# Modelling a minibinder against methylated-DNA--[protein]-cysteine S-methyltransferase

Target, the methyltransferase from Actinomycetota: MTTGIALFDTALGTCAIAWRAAGIVGVQLPEGSPESTRQRVEHCFPDAVEHQPPTPVQQAIDGIREHLGGALDDLRWIDLDFEGVPEFDCRVYDITRAIDPGTTLTYGDIAAELGKPGAAQAVGQALGRNPLPVVIPCHRVLAAGGQVGGFSAGGGTLTKRELLALEHTPGFDDPVLF

Starting binder: SVTLLDMPKFIRATDPEKKARIGQMIGDKMRDHVHADPEKFKKMVLDQLDKHKDQVTEEDHKRAKEGFLELWLKVLNQ

Structure prediction before any mutation:
Amino acid sequence: MTTGIALFDTALGTCAIAWRAAGIVGVQLPEGSPESTRQRVEHCFPDAVEHQPPTPVQQAIDGIREHLGGALDDLRWIDLDFEGVPEFDCRVYDITRAIDPGTTLTYGDIAAELGKPGAAQAVGQALGRNPLPVVIPCHRVLAAGGQVGGFSAGGGTLTKRELLALEHTPGFDDPVLF
Amino acid sequence: SVTLLDMPKFIRATDPEKKARIGQMIGDKMRDHVHADPEKFKKMVLDQLDKHKDQVTEEDHKRAKEGFLELWLKVLNQ
Repeated sequence: MTTGIALFDTALGTCAIAWRAAGIVGVQLPEGSPESTRQRVEHCFPDAVEHQPPTPVQQAIDGIREHLGGALDDLRWIDLDFEGVPEFDCRVYDITRAIDPGTTLTYGDIAAELGKPGAAQAVGQALGRNPLPVVIPCHRVLAAGGQVGGFSAGGGTLTKRELLALEHTPGFDDPVLF
Repeated sequence: SVTLLDMPKFIRATDPEKKARIGQMIGDKMRDHVHADPEKFKKMVLDQLDKHKDQVTEEDHKRAKEGFLELWLKVLNQ
């Protein structure tokens, strides 16, 4: 089964996408330069071949680009392929994917929904392994008290704050300078 | 509009094309302000950066002021 990759430009910078026949398997947020972003996605998918995205993948690219440009979309229409992803992680991602733009949950909220109210740390670890940032909106998951916590995608917590501000999340406004 | 987080994005950009794009966007948005009253505009922006300094690291705050002043001077000389 062949994995494809492609780079595409967004308001955050150059992103990468990886796909298989059944759906999208990866999204890479910008790593400072297009070349660094390419290197990261190639590291994550060493057998992937770069080629023109098929139509469903191009539609996903367009949706991500439009969302990051401010035309917000929950992106739940994008087909994902979780083959090889641990069952616990898939459950965390399903709950996370249901969080609408402009809203948040805590790690503890997700643990409680799993029926495992003591598992907030394990939830955080699963979200740290998220292969599909933005589409699986781990940036909408906060630490207790509304704190940003960690973020493993490029730019770290600055990128998480940027995504929350873009989505008009209460408490994460990006003040106008002029 | 130019926002608080636009300044760290400009300062931290290592890709010359990305940095130029962000700097051009910021410069375009400041041009009329600078030409109308450059010193009043400068003070207003520096005051806004100081007002929101707790939303960024101390290093990013310092770099944002320096980056803004660099762009302001370039626009003033146009």

Nothing was measured in a laboratory: every structure was predicted, and every effect was judged from a computed interface score.

## 1. V2A + K9R + F41D + L49M

This variant was inferior by the score, and the starting design was kept. No reliable binding pose emerged. Originally, binder V2 and F41 lay against the target's terminal F178, and binder L49 against target L177. Shrinking the valine and placing a charge at position 41 may have spoiled this hydrophobic contact, although the four changes could not be separated.

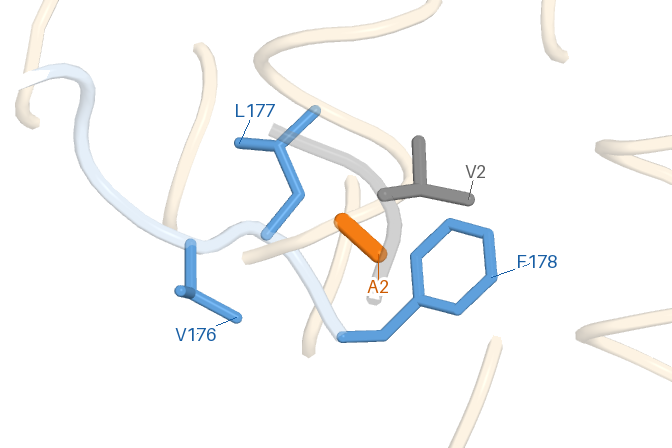
V2A beside target V176, L177 and F178, overlaid on the earlier pose, with the old side chain gray, the new one orange and target residues blue. These views use one predicted model apiece and draw its polar contacts as dashes; a bond that most other predictions lack is treated as absent in the text.

## 2. L4K + I26V + M30Q + L49V

The modelled interaction got weaker, and the binder could not be placed with confidence. Its L4 had rested on target P175, M30 on target F178 and L49 on target L177, while I26 only grazed F178. Each replacement was smaller or more polar, plausibly leaving the target's tail less well covered.

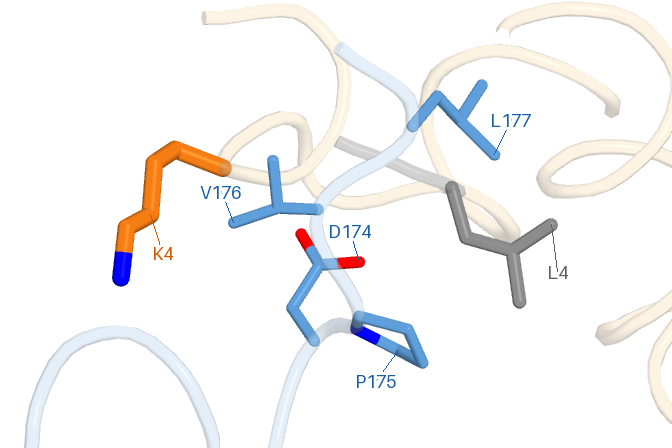
L4K overlaid on the earlier pose, with target residues D174 through L177.

## 3. T14L + D15Y + V45W

By the score, this variant was inferior to the starting design, and its pose was uncertain. Binder T14 and D15 had made no persistent target contact, but V45 had touched target F178. Tryptophan is far bulkier than valine and may have taken up the space that the target's ring needed.

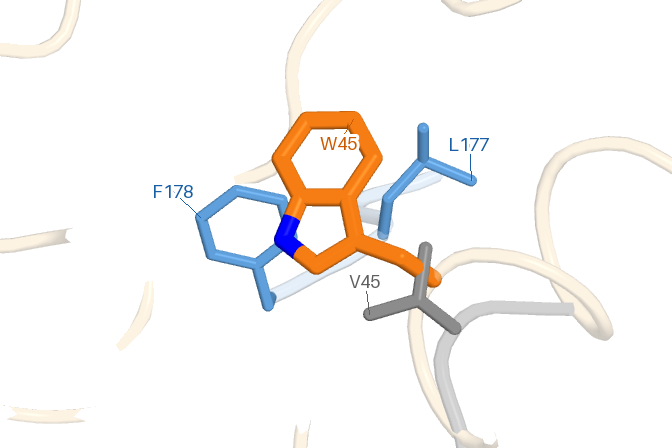
V45W near target L177 and F178, superimposed on the earlier pose.

## 4. V2N + R12L + K29R

These changes weakened the modelled interaction and left no dependable pose. Binder V2 had packed against target F178 while hydrogen bonding, backbone to backbone, with L177 and F178. Asparagine could keep such bonds but is a poor partner for an aromatic ring. Binder R12 had contacted target L158, and K29 had only brushed F178; their share of the loss was unknown.

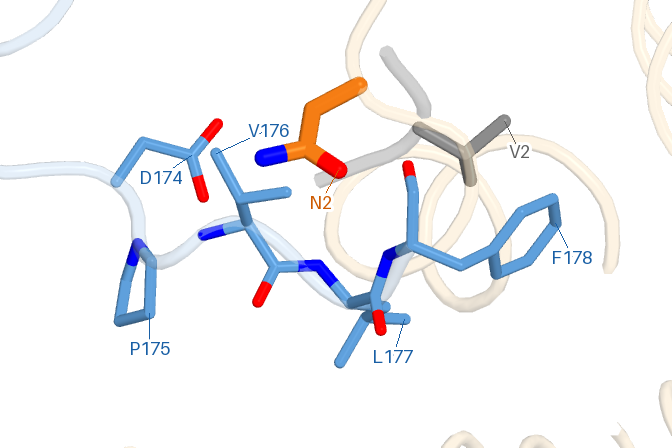
V2N set onto the earlier pose, alongside target residues D174 through F178.

## 5. V2I + Q55N + D60N

The modelled interaction got stronger, making this the best design so far. Binder I2 kept the valine's backbone bonds and its contact with target F178, offering slightly more hydrophobic surface. Binder N55 hydrogen bonded to target R161, which glutamine had only grazed, and binder N60 came lightly against target T157. Any of the three could have contributed.

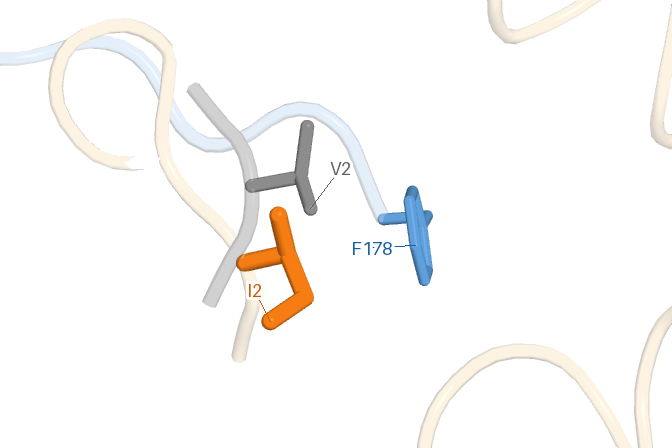
V2I next to target F178.

## 6. S1L + L5I + I26Y + T57D

The variant was far inferior by the score and was discarded. Its pose was unreliable. Binder L5 had packed against target E162 and D174, and isoleucine, which branches closer to the backbone, may have fitted poorly there. Binder S1 had lain against target V176, whereas I26 and T57 had made only glancing contacts.

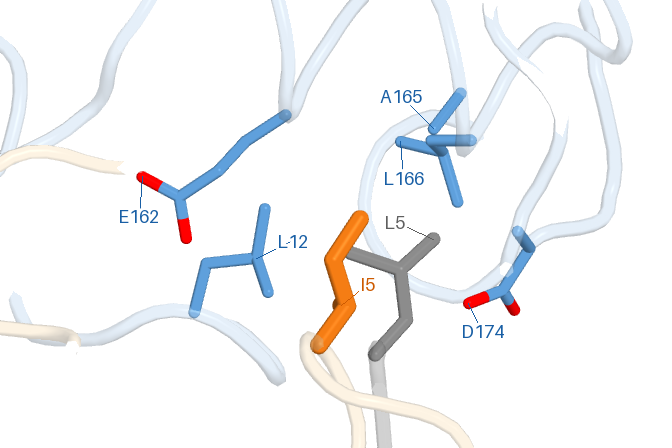
L5I overlaid on the earlier pose, among target L12, E162, A165, L166 and D174.

## 7. I2A + L4F + R12N

A much weaker modelled interaction resulted, with no trustworthy pose. In the best design so far, binder I2 contacted target F178, binder L4 contacted target P175, and binder R12 formed a salt bridge with target E162. Alanine offered less packing surface, phenylalanine needed more room, and asparagine carried no charge, so each was a plausible cause.

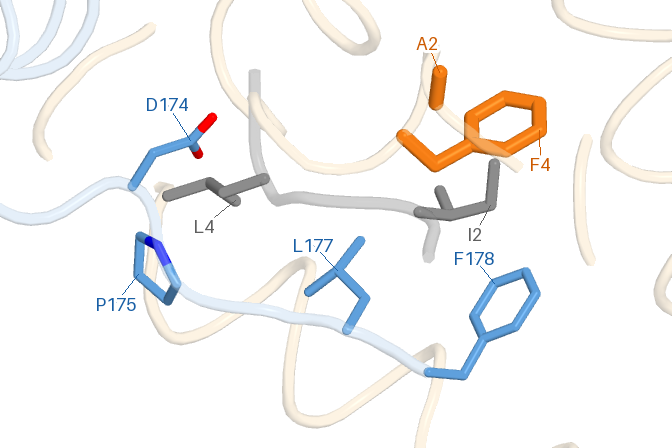
L4F and I2A placed on the earlier pose, with target D174, P175, L177 and F178.

## 8. P8L

This single change made the modelled interaction much stronger and was carried forward. In the binder's first helix, proline had scarcely reached target E162, whereas leucine packed against it. Leucine also restores a backbone NH, so it may have steadied the helix. Binder T3 and Q48 gained contacts with target V176 and L177, respectively. The gain came despite the loss of binder R12's contact with target L158 and binder N55's hydrogen bond to target R161.

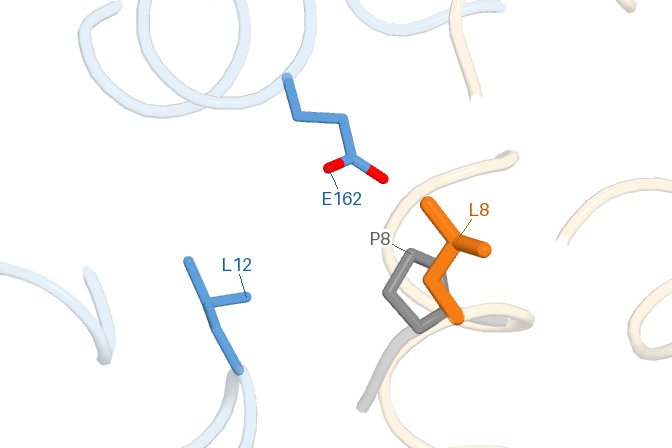
P8L with target L12 and E162.

## 9. K9D + F41L + H52Y + D54F

The score rated this variant far inferior, and no convincing pose was found. Binder F41 had packed against target F178, and binder H52 against target P175; K9 and D54 had been marginal. Removing one ring and enlarging another may have disturbed the fit around the target's tail.

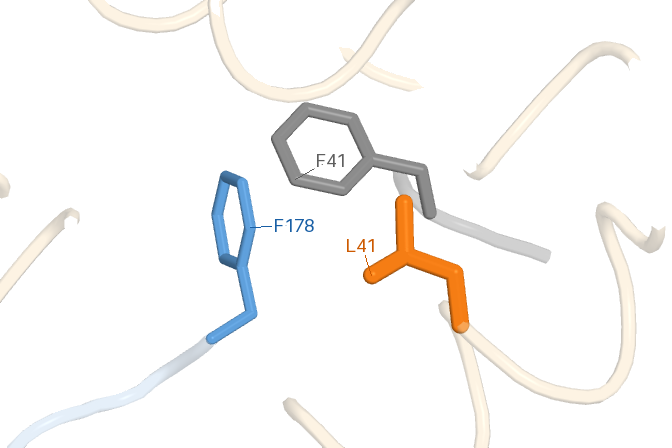
F41L beside target F178.

## 10. R12F + F41L + L49E

The modelled interaction became weaker. Binder F12 touched target L12 and T157 but could not replace arginine's salt bridge with target E162. Binder L41 still reached target F178, whereas E49 lost the contact with target L177, as might be expected of a charge facing a leucine. New hydrogen bonds elsewhere apparently did not compensate.

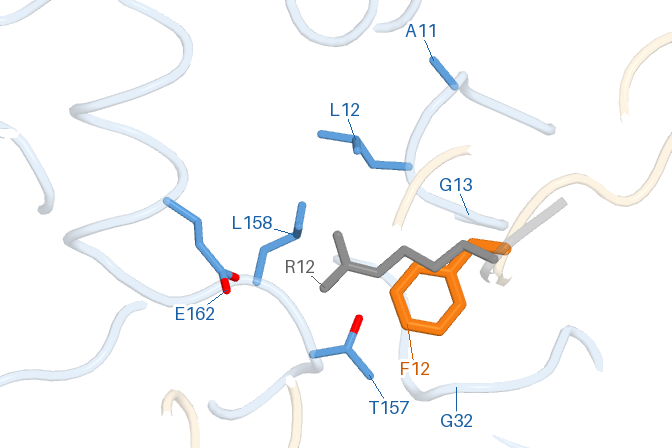
R12F amid target A11, L12, G13, G32, T157, L158 and E162.

## 11. I2M + L5V + Q48E

This combination proved far inferior by the score. Binder M2 preserved the isoleucine's contacts, but the shorter V5 no longer reached A165 and L166 on the target's helix. Binder E48 stayed against target L177 yet lost the hydrogen bond to the backbone of target V176, probably because glutamate lacks glutamine's donor group. Either loss could have mattered.

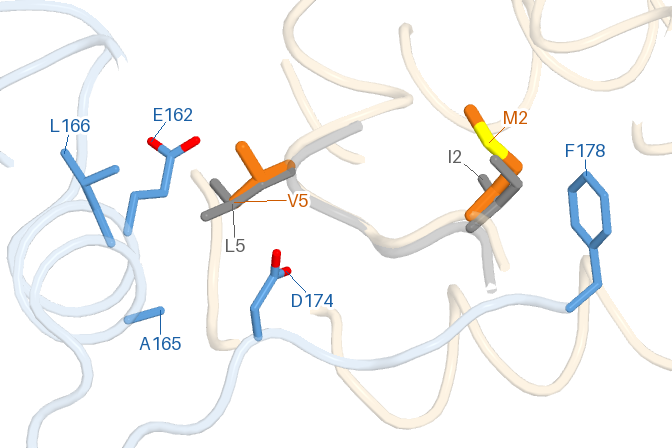
I2M and L5V with target E162, A165, L166, D174 and F178.

## 12. L8F + K9R + D54F

The variant weakened the modelled interaction and was not kept. Binder F8 contacted target E162 as leucine had, R9 settled against target A11, and F54 remained peripheral. These contacts did not explain the decline, although binder N55 also lost its backbone bond to target T159, and binder V56 its contact with target E162.

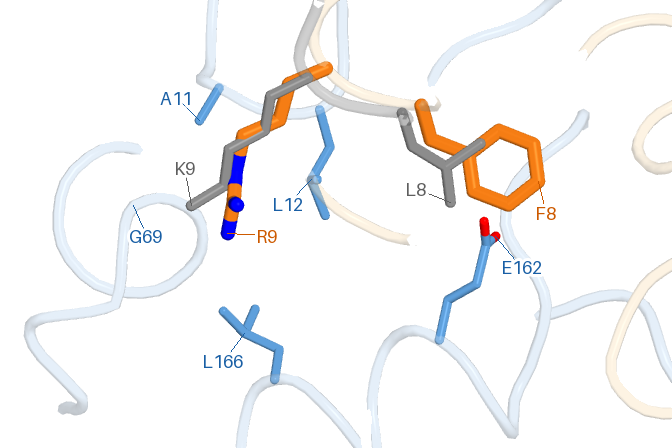
K9R and L8F near target A11, L12, G69, E162 and L166.

## 13. K9R + K18E + H33Y + G67A

Superior by the score, this variant became the best design so far. Binder Y33 packed against target F178, which histidine had only skimmed, adding another ring around that residue. Binder R9 made only light contacts, and E18 and A67 made no lasting ones, though alanine may have stabilized its helix. The tyrosine was a plausible source of the gain but was not tested alone.

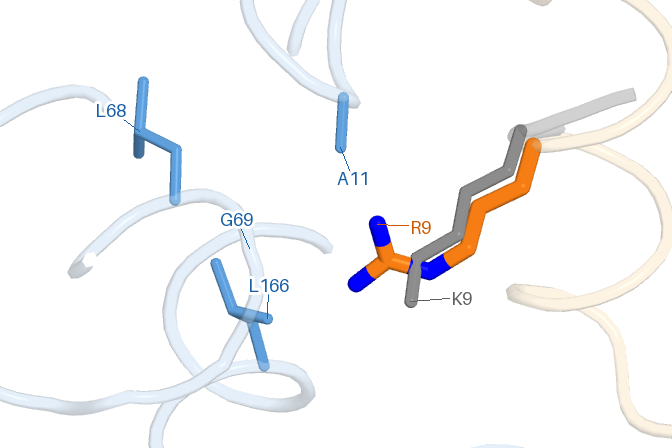
K9R with target A11, L68, G69 and L166.

## 14. R12Y + F41A + L49Y

The modelled interaction was weaker with these changes. Binder Y12 lay against target L12 and G13, giving up arginine's salt bridge to target E162 and its hydrogen bond to the backbone of target T157. Binder A41 no longer reached target F178, and binder M44 lost that contact too. Binder Y49 still touched target L177, so the other two changes were the likelier causes.

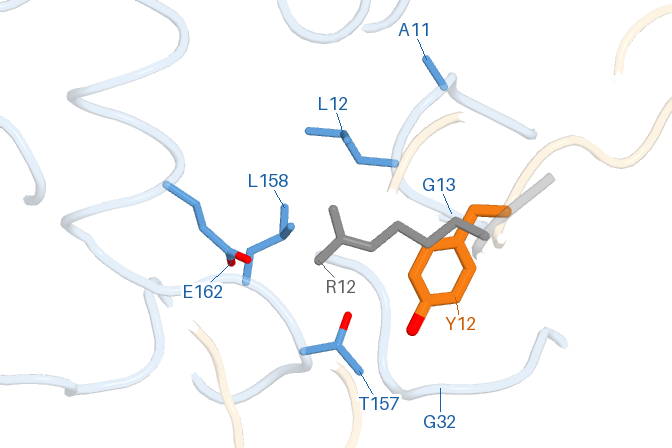
R12Y surrounded by target A11, L12, G13, G32, T157, L158 and E162.

## 15. L49F + N55Y + E59N

The modelled interaction grew stronger, and all three changes were retained. Binder Y55 kept the backbone bond to target T159, packed against target R161, A165, F172 and P175, and hydrogen bonded to the backbone of target D173. Its ring and hydroxyl seemed to suit a site that was partly nonpolar and partly polar, though this change was not isolated. Binder F49 maintained the contact with target L177, now joined by binder M7, while N59 made no stable contact.

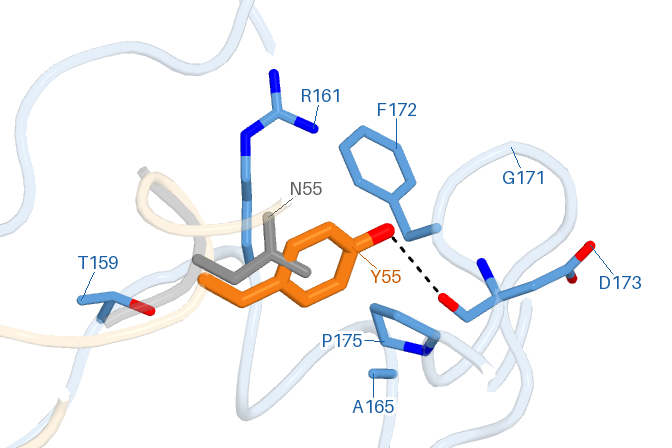
N55Y with target T159, R161, A165, G171, F172, D173 and P175.

## 16. L4E

On its own, this change made the modelled interaction much weaker. Binder E4 kept its packing and backbone bond with target P175 but lost the hydrogen bond to target D174. Binder L5 also lost contact with target A165 and L166, and binder M7 with target L177. A negative charge near D174 and the hydrophobic tail probably unsettled the start of the binder's first helix.

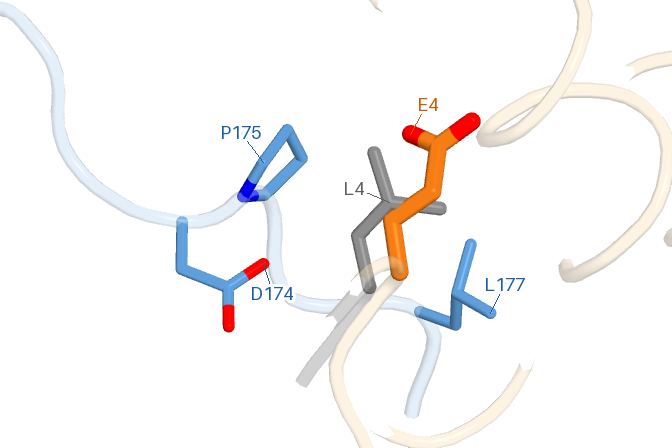
L4E beside target D174, P175 and L177.

## 17. R12D + F41N + N60R

The variant was far inferior by the score and was set aside. Binder D12 put a negative charge near target E162, replacing a salt bridge with likely repulsion, and binder N41 lost contact with target F178. Binder R60 formed its own salt bridge with target E162 in place of a hydrogen bond to the backbone of target T157, but this did not rescue the variant.

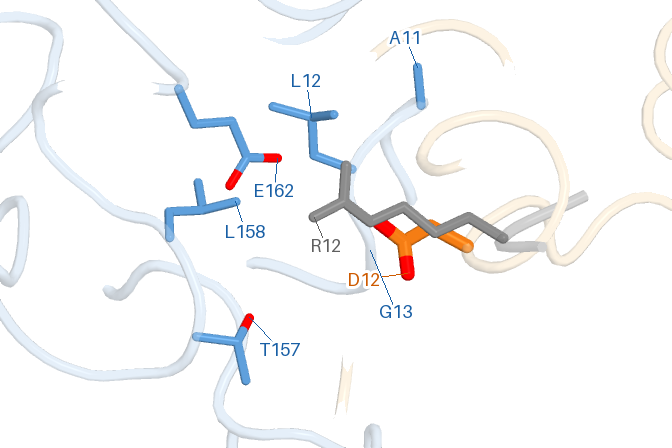
R12D with target A11, L12, G13, T157, L158 and E162.

## What the predictions favored

Variant 15 was the best overall, with a confidently predicted interface and a much stronger modelled interaction than the starting design. It carried V2I + P8L + K9R + K18E + H33Y + L49F + Q55Y + E59N + D60N + G67A.

Final binder: SITLLDMLRFIRATDPEEKARIGQMIGDKMRDYVHADPEKFKKMVLDQFDKHKDYVTENNHKRAKEAFLELWLKVLNQ

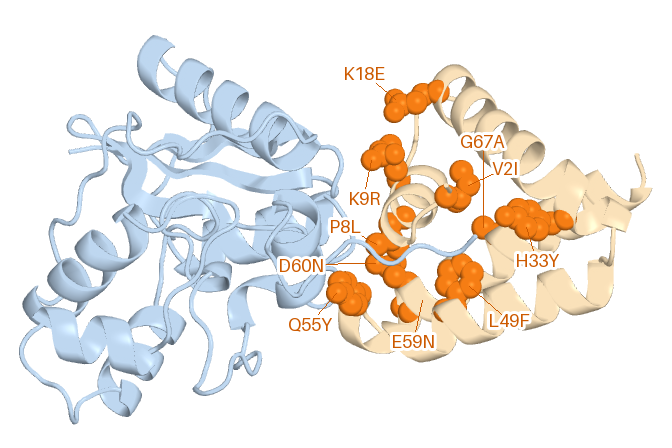
The whole final complex, with the target pale blue, the binder pale orange and side chains that differ from the start as orange spheres.

The predictions favored a hydrophobic enclosure for the target's tail. Binder I2, M30, Y33, F41, M44 and V45 surrounded target F178; binder M7, Q48 and F49 met target L177; and binder L4 and H52 lay against target P175. Binder residues 2 to 5 and the amide of Q48 secured the tail with hydrogen bonds.

Around the target helix bearing E162, the models preferred leucines at binder positions 5 and 8, an arginine at 12 to pair with that glutamate, and a tyrosine at 55 to bridge helix and tail.

Features to avoid were proline at binder position 8, glutamate at 4, and smaller or polar residues around target L177 and F178. Every variant that replaced binder L5, R12 or F41 was also predicted to bind more weakly, although only P8L and L4E were tested as single changes.